# Nanobody variants against an archaeal S49 family peptidase

The target was an S49 family peptidase from Archaea.

Target sequence: MTPRERELMTGMGNCYASCHEDFEHTVEMVGDARGLSIDQVKSMLEDIRGKYGKDLDYQKLRGRLPKDFPL

Starting nanobody: EVQLVESGGGVVQPGGSLRLSCAASGFTVSIAGNYWYRQAAGIERELIASIRRDGSTKYVDSVKGRFTISRDNSENTMYLQMNSLRAEDTGLYYCAAFFTDEDEPNDVVMYWGQGTLVTVSS

Predicted complex (target, then binder):
């Protein structure tokens, strides 16, 4: 995972840990903080999952988020 | 040091109004998404209002039309104007901010105030 990809995944986990919001609110909050639209964040998350979905680094960061998040 | 300090809570009668303030230090409110939460006794904290960096706002249905979130960049302060208050609005009100630090762009964290108590009673 690149530093920027890790930052996005870390931001998702940090936001959820603080707020326990659903996927849409988590994406919106993280996107707003980084100057990205909801669609841009979703697209980046899909790309990250496609590239690294089986990697232990990704699975560790993903494990901070609810199982029902579409990641 | 990032800090958020709420004020303006108090005791008010039903139908009354209060204005909550959230004074920010250690960051500029315009770079953050800003949020108000409330917590009634025995209930989990609830997001009730948000203002994004672009100035757009959202509210939960239970406060829509009665509450207004705003920010004043010159005072580095967020506000929650609460009108037509009801007994069910009683609780601790927290402000929160979520942003990326310019000097540490890898760190995106939620910062919380300590809360201000609002009591609506007849």
């Amino acid at each position: 995972m690149t530093p920027r990809e890790r930052e996005l995944m870390t931001g998702m986990g940090n936001c959820y840990a603080s707020c326990h919001e659903d996927f849409e609110h988590t994406v919106e909050m993280v996107g707003d903080a980084r100057g990205l639209s909801i669609d841009q964040v979703k697209s980046m998350l899909e790309d990250i999952r496609g590239k690294y979905g089986k990697d232990l680094d990704y699975q560790k960061l993903r494990g901070r988020l609810p199982k029902d998040f579409p990641l | 040091e990032v800090q958020l300090v709420e004020s303006g809570g108090g005791v008010v009668q039903p139908g009354g109004s209060l204005r909550l303030s959230c004074a920010a230090s250690g960051f500029t409110v315009s770079i953050a998404g800003n949020y108000w939460y409330r917590q009634a006794a025995g209930i989990e904290r609830e997001l009730i209002a948000s203002i994004r960096r672009d100035g757009s706002t959202k509210y939960v249905d239970s406060v829509k039309g009665r509450f207004t979130i705003s920010r004043d960049n010159s005072e580095n302060t967020m506000y929650l104007q609460m009108n037509s208050l009801r007994a069910e609005d009683t609780g601790l009100y927290y402000c929160a901010a979520f942003f990326t630090d310019e000097d540490e762009p890898n760190d995106v964290v939620m910062y919380w105030g300590q809360g201000t108590l609002v009591t609506v009673s007849s």

However plausible they look, the structures and binding effects described here were all computed rather than measured.

## p.Arg52Ser

With p.Arg52Ser in CDR2 (numbered sequentially along the chain), the nanobody was expected to be a weaker binder than the start. Arg52 had formed a salt bridge with target Glu28 and rested against target Asp32. Serine offered only a hydrogen bond to that aspartate, so losing touch with the glutamate probably mattered.

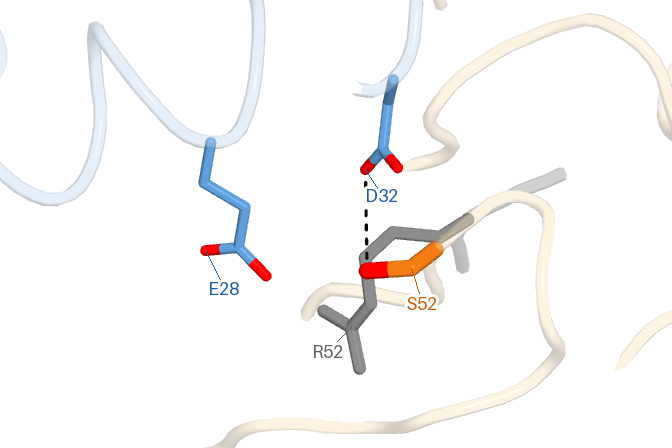
The p.Arg52Ser site, with the old side chain in gray, the new one in orange, and target Glu28 and Asp32 in blue. Here and below, any dashes link polar atoms that lie close in one sampled model; a bond that most other predictions lack is treated as absent in the text.

## p.Arg52Lys and p.Phe98Leu

Combining p.Arg52Lys with p.Phe98Leu came out behind the start in the prediction. Arg52 had paired with target Glu28, while Phe98 in CDR3 had covered a hydrophobic patch of target Cys15, Met29, Val30 and Ala33. Both swaps were chemically conservative, but the variant could not be placed reliably, so its contacts offered no explanation.

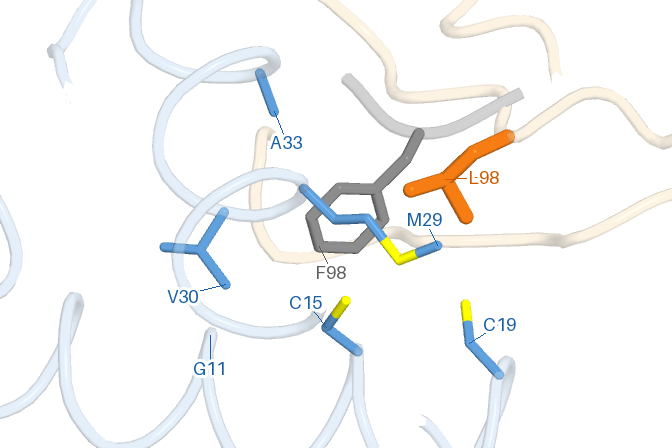
The p.Phe98Leu site among target Cys15, Met29, Val30 and Ala33.

## p.Arg52Asn

The mutation p.Arg52Asn was predicted to be neutral and was not kept. Asparagine replaced the salt bridge to target Glu28 with a hydrogen bond and still lay against target Asp32. This suggested that an uncharged side chain could serve if it engaged both acids.

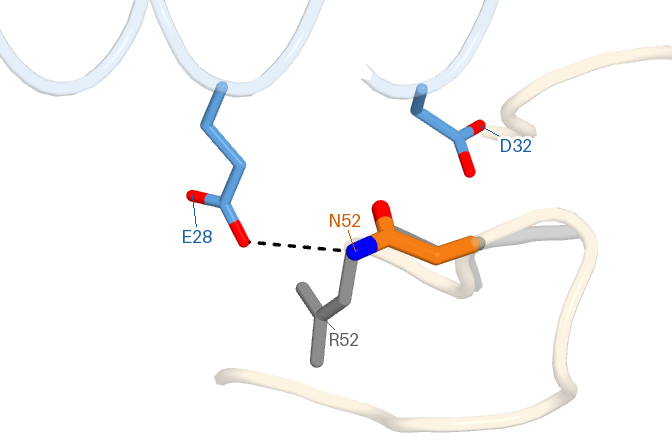
A close-up of p.Arg52Asn with target Glu28 and Asp32.

## p.Asp107Asn

Computed binding went up with p.Asp107Asn in CDR3, making this the best design so far. Neither side chain held a lasting contact with the target. Removing a negative charge may have helped near an acidic surface, but no direct interaction accounted for the gain.

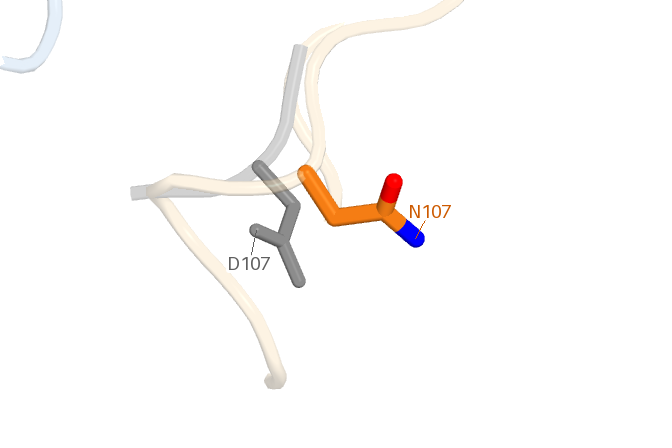
The p.Asp107Asn site, with no target residue near enough to draw.

## p.Lys58Glu and p.Thr100Val

Together, p.Lys58Glu and p.Thr100Val left computed binding about level with the best design so far, and the variant was set aside. In CDR2, the salt bridge from Lys58 to target Glu28 gave way to neighbouring negative charges. In CDR3, Thr100 had hydrogen-bonded to the backbone of target Ala33, whereas valine nestled against target Ala33 and Arg34. A loss and a gain may have cancelled, or both effects may have been small.

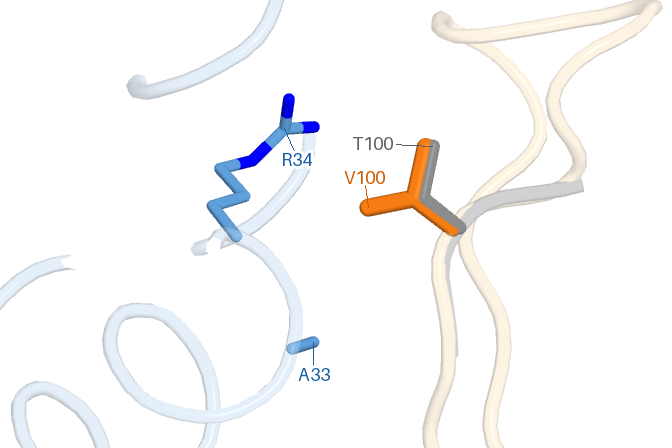
The p.Thr100Val site beside target Ala33 and Arg34.

## p.Phe98Asn

The p.Phe98Asn variant was far less likely to bind, by the model, and was dropped. Phenylalanine had covered the patch around target Met29, and no dependable binding arrangement emerged with asparagine. A small polar amide was presumably a poor partner for that nonpolar surface.

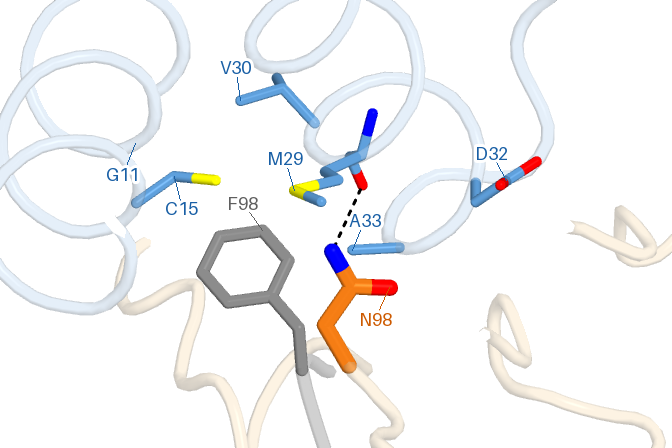
A view of p.Phe98Asn with target Cys15, Met29, Val30 and Ala33.

## p.Arg52Lys and p.Thr100Val

The pairing of p.Arg52Lys and p.Thr100Val came out ahead in the prediction, and both were carried forward. Lys52 preserved arginine's salt bridge to target Glu28 and its contact with target Asp32. Val100 gave up threonine's hydrogen bond and only grazed target Ala33 and Arg34.

Elsewhere, binder Asn106 gained hydrogen bonds to target Glu7 and Arg34, and binder Val108 reached target Gly11, while binder Gly33 lost its backbone hydrogen bond to target Asp32. CDR3 may have settled more favorably, but neither mutation could be credited alone.

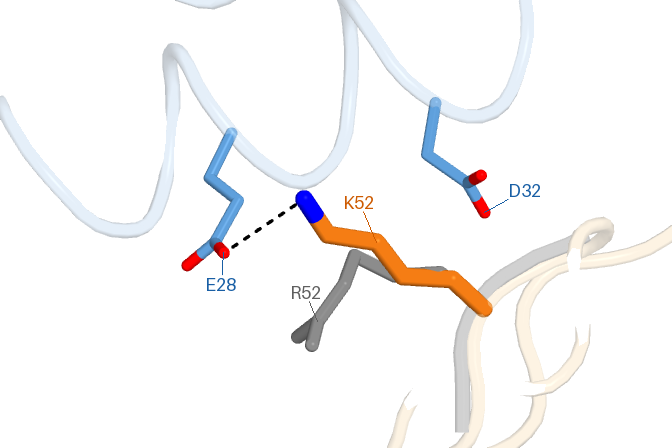
The p.Arg52Lys site facing target Glu28 and Asp32.

## p.Phe98Leu

On this background, p.Phe98Leu was predicted to be beneficial and joined the best design so far. Leucine kept phenylalanine's contacts with target Met29 and Ala33 but not those with Cys15 and Val30, and binder Val108 now also met target Ala33. A smaller hydrophobe may have let the loop sit closer. Lys52 and Leu98 had fared worse together in the starting design, so their value apparently depended on Val100, Asn107 or both in the binder.

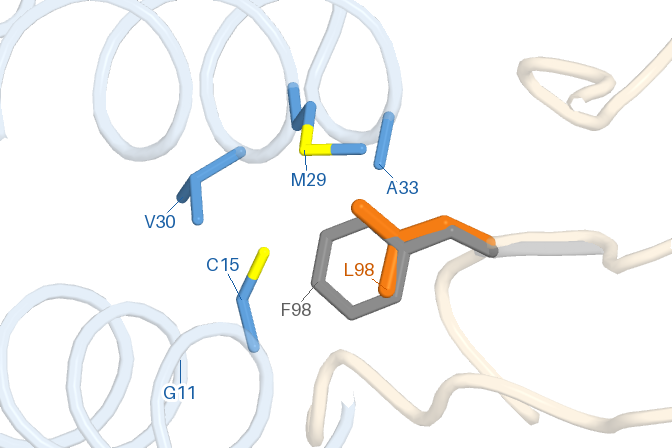
A close-up of p.Phe98Leu with target Cys15, Met29, Val30 and Ala33.

## p.Leu98Tyr and p.Val108Leu

Computed binding went down sharply with p.Leu98Tyr plus p.Val108Leu, and neither was kept. Tyr98 touched more of the hydrophobic patch than leucine had and hydrogen-bonded to the backbone of target Gly11. Leu108 lay against that glycine but lacked valine's backbone hydrogen bond to target Asn14 and its contacts with target Ala33 and Arg34. Binder Met110 and Trp112 also let go of target Ser18, suggesting that the added bulk had displaced CDR3.

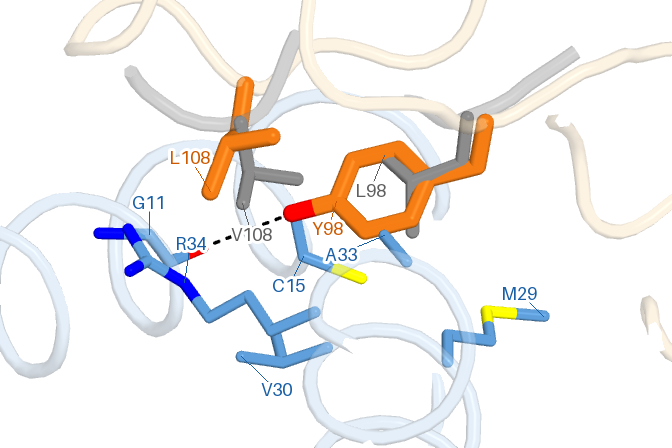
The p.Leu98Tyr and p.Val108Leu sites with target Gly11, Cys15, Met29, Val30, Ala33 and Arg34.

## p.Asn34Leu and p.Pro105Gly

The variant carrying p.Asn34Leu and p.Pro105Gly was expected to be a stronger binder and became the best design so far. Position 34 in CDR1 had no persistent target contact before or after. In CDR3, Gly105 brushed target Glu7 where proline had made no stable contact, and binder Leu98 picked up target Cys15. Greater loop freedom or altered internal packing could have been responsible, but the mutations were not tested apart.

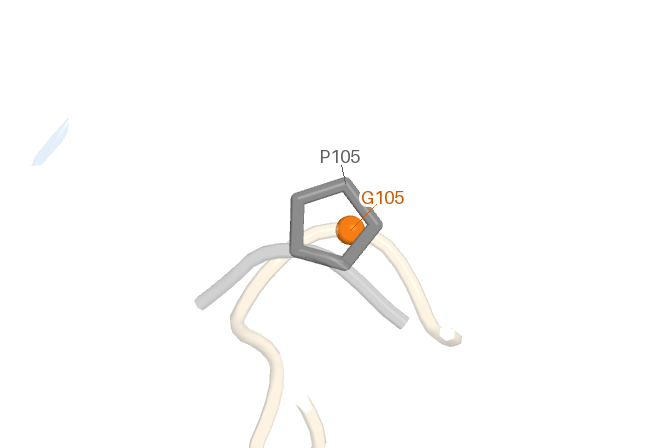
The p.Pro105Gly site, with no target residue within drawing distance.

## p.Gly33Asn and p.Asn107Tyr

Adding p.Gly33Asn and p.Asn107Tyr was predicted to be strongly deleterious, so both were discarded. In CDR1, Asn33 hydrogen-bonded to the backbone of target Asp32, which glycine had only skimmed. Tyr107 kept the contact that asparagine by now made with target Thr10 and added target Glu7.

Binder Lys52 gained a salt bridge to target Asp32, but binder Arg53 lost a backbone hydrogen bond to that residue, and binder Leu47 parted from target Glu21. The new contacts seemed to come at the expense of more useful ones.

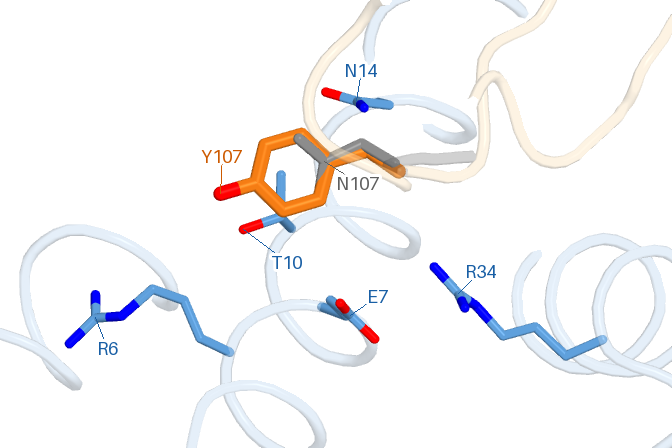
A view of p.Asn107Tyr with target Arg6, Glu7, Thr10, Asn14 and Arg34.

## p.Arg53His and p.Val108His

With p.Arg53His and p.Val108His, the nanobody came out far behind in the prediction, and the best design so far stood. Arg53 in CDR2 had hydrogen-bonded to the backbone of target Asp32 and Ala33, and Val108 had sat against target Ala33 and Arg34. The variant yielded no trustworthy complex, leaving each histidine's share of the loss unclear.

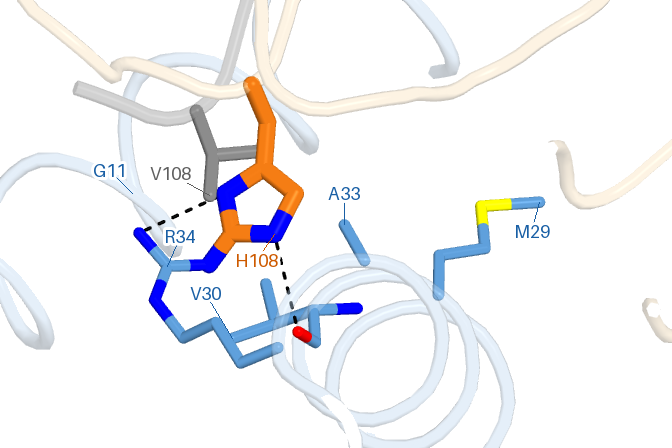
The p.Val108His site near target Gly11, Met29, Val30, Ala33 and Arg34.

## p.Leu98Tyr

By itself, p.Leu98Tyr gave what was expected to be a much weaker binder, and it was rejected. Tyrosine retained leucine's contacts with target Cys15, Met29 and Ala33, adding target Val30 and a hydrogen bond to the backbone of target Gly11. Those contacts did not explain the drop. Since phenylalanine had been workable here, accommodating the extra hydroxyl may have been costly.

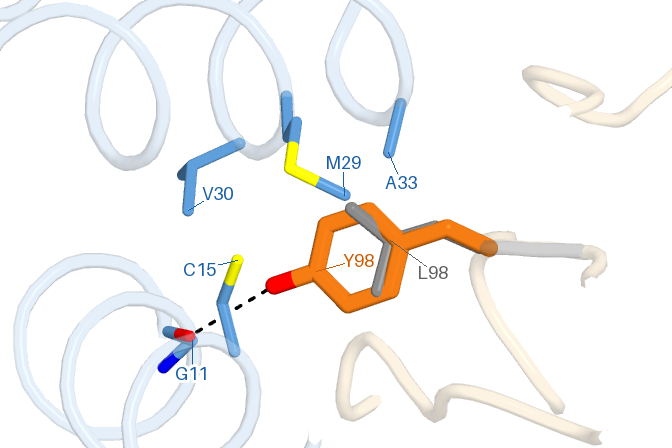
A close-up of p.Leu98Tyr with target Gly11, Cys15, Met29, Val30 and Ala33.

## p.Phe99Trp and p.Val109Thr

The CDR3 mutations p.Phe99Trp and p.Val109Thr made the nanobody less likely to bind, by the model, and were not retained. Trp99, like phenylalanine, only grazed target Ala33, and Thr109 lost valine's faint contact with target Asn14. Binder Leu98 slipped off target Cys15 while other contacts formed, so the effect was probably indirect.

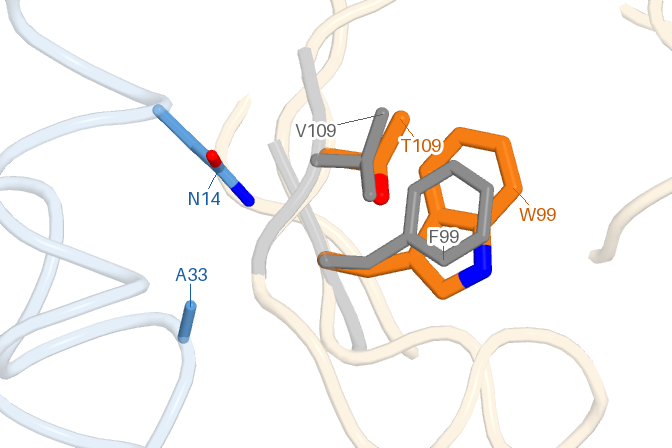
The p.Phe99Trp and p.Val109Thr sites with target Asn14 and Ala33.

## p.Arg53Glu

The charge reversal p.Arg53Glu sent computed binding steeply down and was dropped. Arginine's hydrogen bonds to target Asp32 and Ala33 disappeared, leaving only glancing contact. Glutamate's side chain cannot donate to backbone carbonyls, and its charge was probably unwelcome beside the target aspartate.

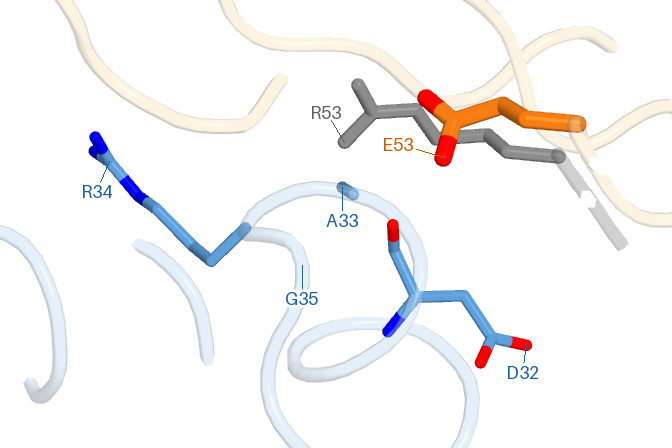
The p.Arg53Glu site beside target Asp32, Ala33, Arg34 and Gly35.

## p.Asn106Gln and p.Val108Glu

The combination of p.Asn106Gln and p.Val108Glu was predicted to be deleterious and was left out. Gln106 kept the backbone hydrogen bond to target Arg34 and added contact with target Glu7. Glu108 held on to target Asn14 and formed a salt bridge with target Arg34, but lost valine's contact with target Ala33. The salt bridge may not have repaid the cost of partly burying a charge, although the glutamine could also have contributed.

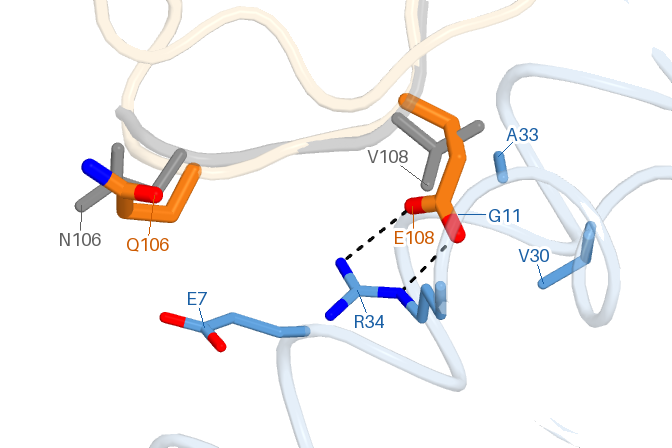
A view of p.Val108Glu and p.Asn106Gln with target Glu7, Gly11, Val30, Ala33 and Arg34.

## p.Val108Ala and p.Val109Ile

A variant with p.Val108Ala and p.Val109Ile came out about even in the prediction and was not adopted. Ala108 lost valine's contacts with target Ala33 and Arg34 but preserved the backbone hydrogen bond to target Asn14. Ile109 touched that asparagine as lightly as valine had. Position 108 thus appeared to tolerate a smaller side chain, at least in this pairing.

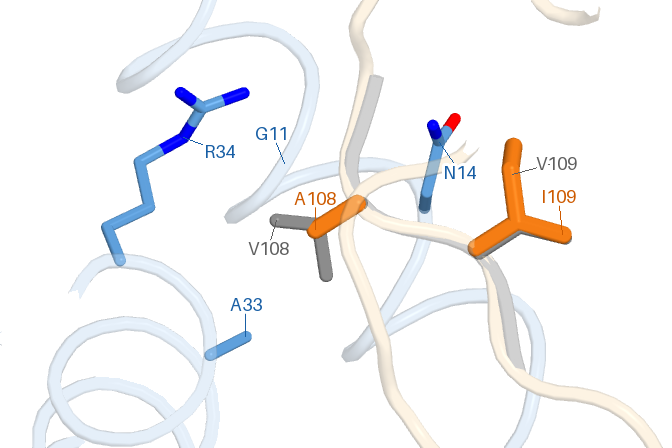
The p.Val108Ala and p.Val109Ile sites with target Gly11, Asn14, Ala33 and Arg34.

## p.Thr28Pro

Computed binding was essentially unchanged by p.Thr28Pro in CDR1, and the best design so far remained in place. Neither threonine nor proline engaged the target consistently, which fitted a position outside the interface.

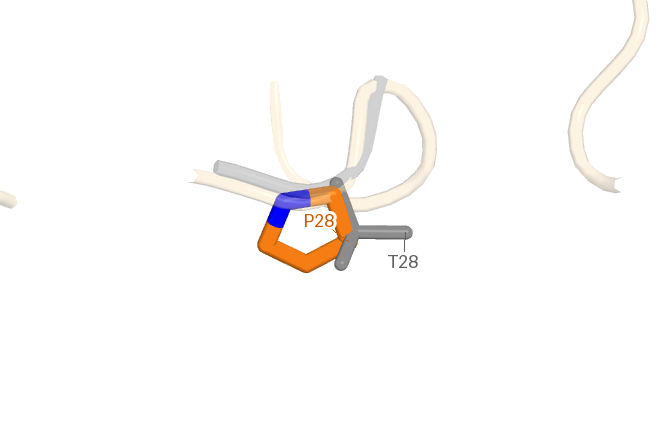
The p.Thr28Pro site, with no target residue close enough to show.

## p.Arg53Ala

The p.Arg53Ala variant was much less likely to bind, by the model, and was not kept. Alanine lost arginine's hydrogen bonds to target Asp32 and Ala33 and made no lasting contact in their place. Because it introduced no negative charge, losing arginine appeared sufficient for a large penalty even without repulsion.

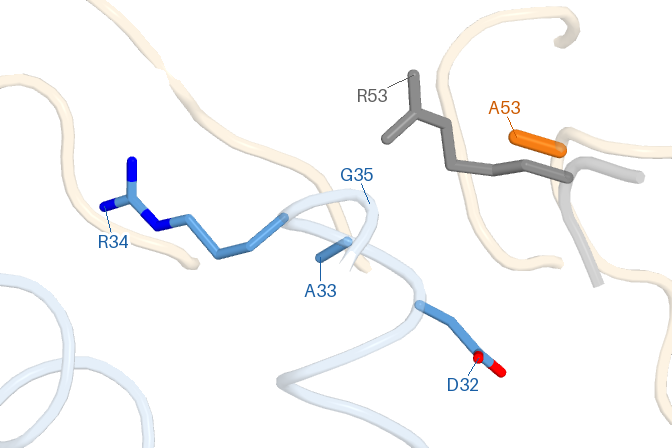
A close-up of p.Arg53Ala with target Asp32, Ala33, Arg34 and Gly35.

## The final design and what the predictions favored

The best design overall carried p.Asn34Leu, p.Arg52Lys, p.Phe98Leu, p.Thr100Val, p.Pro105Gly and p.Asp107Asn. It came out far ahead of the start in the prediction, with a confidently modelled interface.

Final sequence: EVQLVESGGGVVQPGGSLRLSCAASGFTVSIAGLYWYRQAAGIERELIASIKRDGSTKYVDSVKGRFTISRDNSENTMYLQMNSLRAEDTGLYYCAALFVDEDEGNNVVMYWGQGTLVTVSS

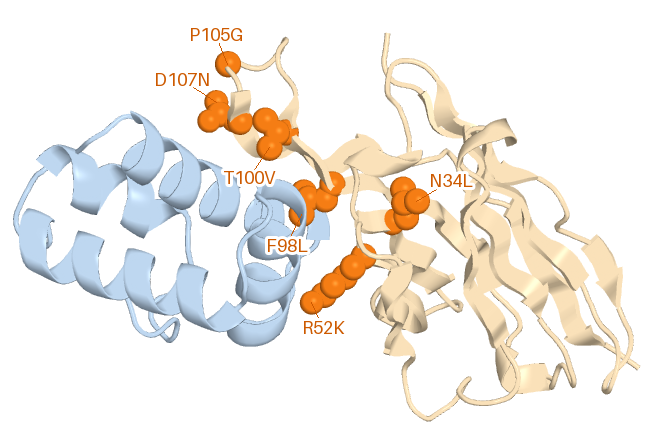
The whole final complex, with the target in pale blue, the binder in pale orange and the side chains that differ from the start as orange spheres.

In CDR2, the predictions favored arginine at position 53, hydrogen-bonding to the backbone of target Asp32 and Ala33. Position 52 suited a side chain able to engage target Glu28, whether lysine, arginine or asparagine. Binder Lys58 also paired with that glutamate, though its importance was less clear.

In CDR3, they favored a nonpolar side chain at position 98, preferably leucine in the later background, against target Cys15, Met29 and Ala33. Position 108 appeared to suit a small nonpolar residue whose backbone could bond to target Asn14. Around these sites, binder Tyr35 met target Met29, binder Tyr37 and Leu47 met target Glu21, and binder Met110 and Trp112 met target Ser18 and Cys19, although none of these was varied.

The predictions argued against removing binder Arg53, shortening position 52 to serine, or placing asparagine or tyrosine at 98. Larger or charged residues at 108 also looked unfavorable, on evidence from paired mutations only. Several variants gained a hydrogen bond or salt bridge and still lost computed binding, so the safer course was to preserve the CDR2 hydrogen bonds and the nonpolar fit of CDR3.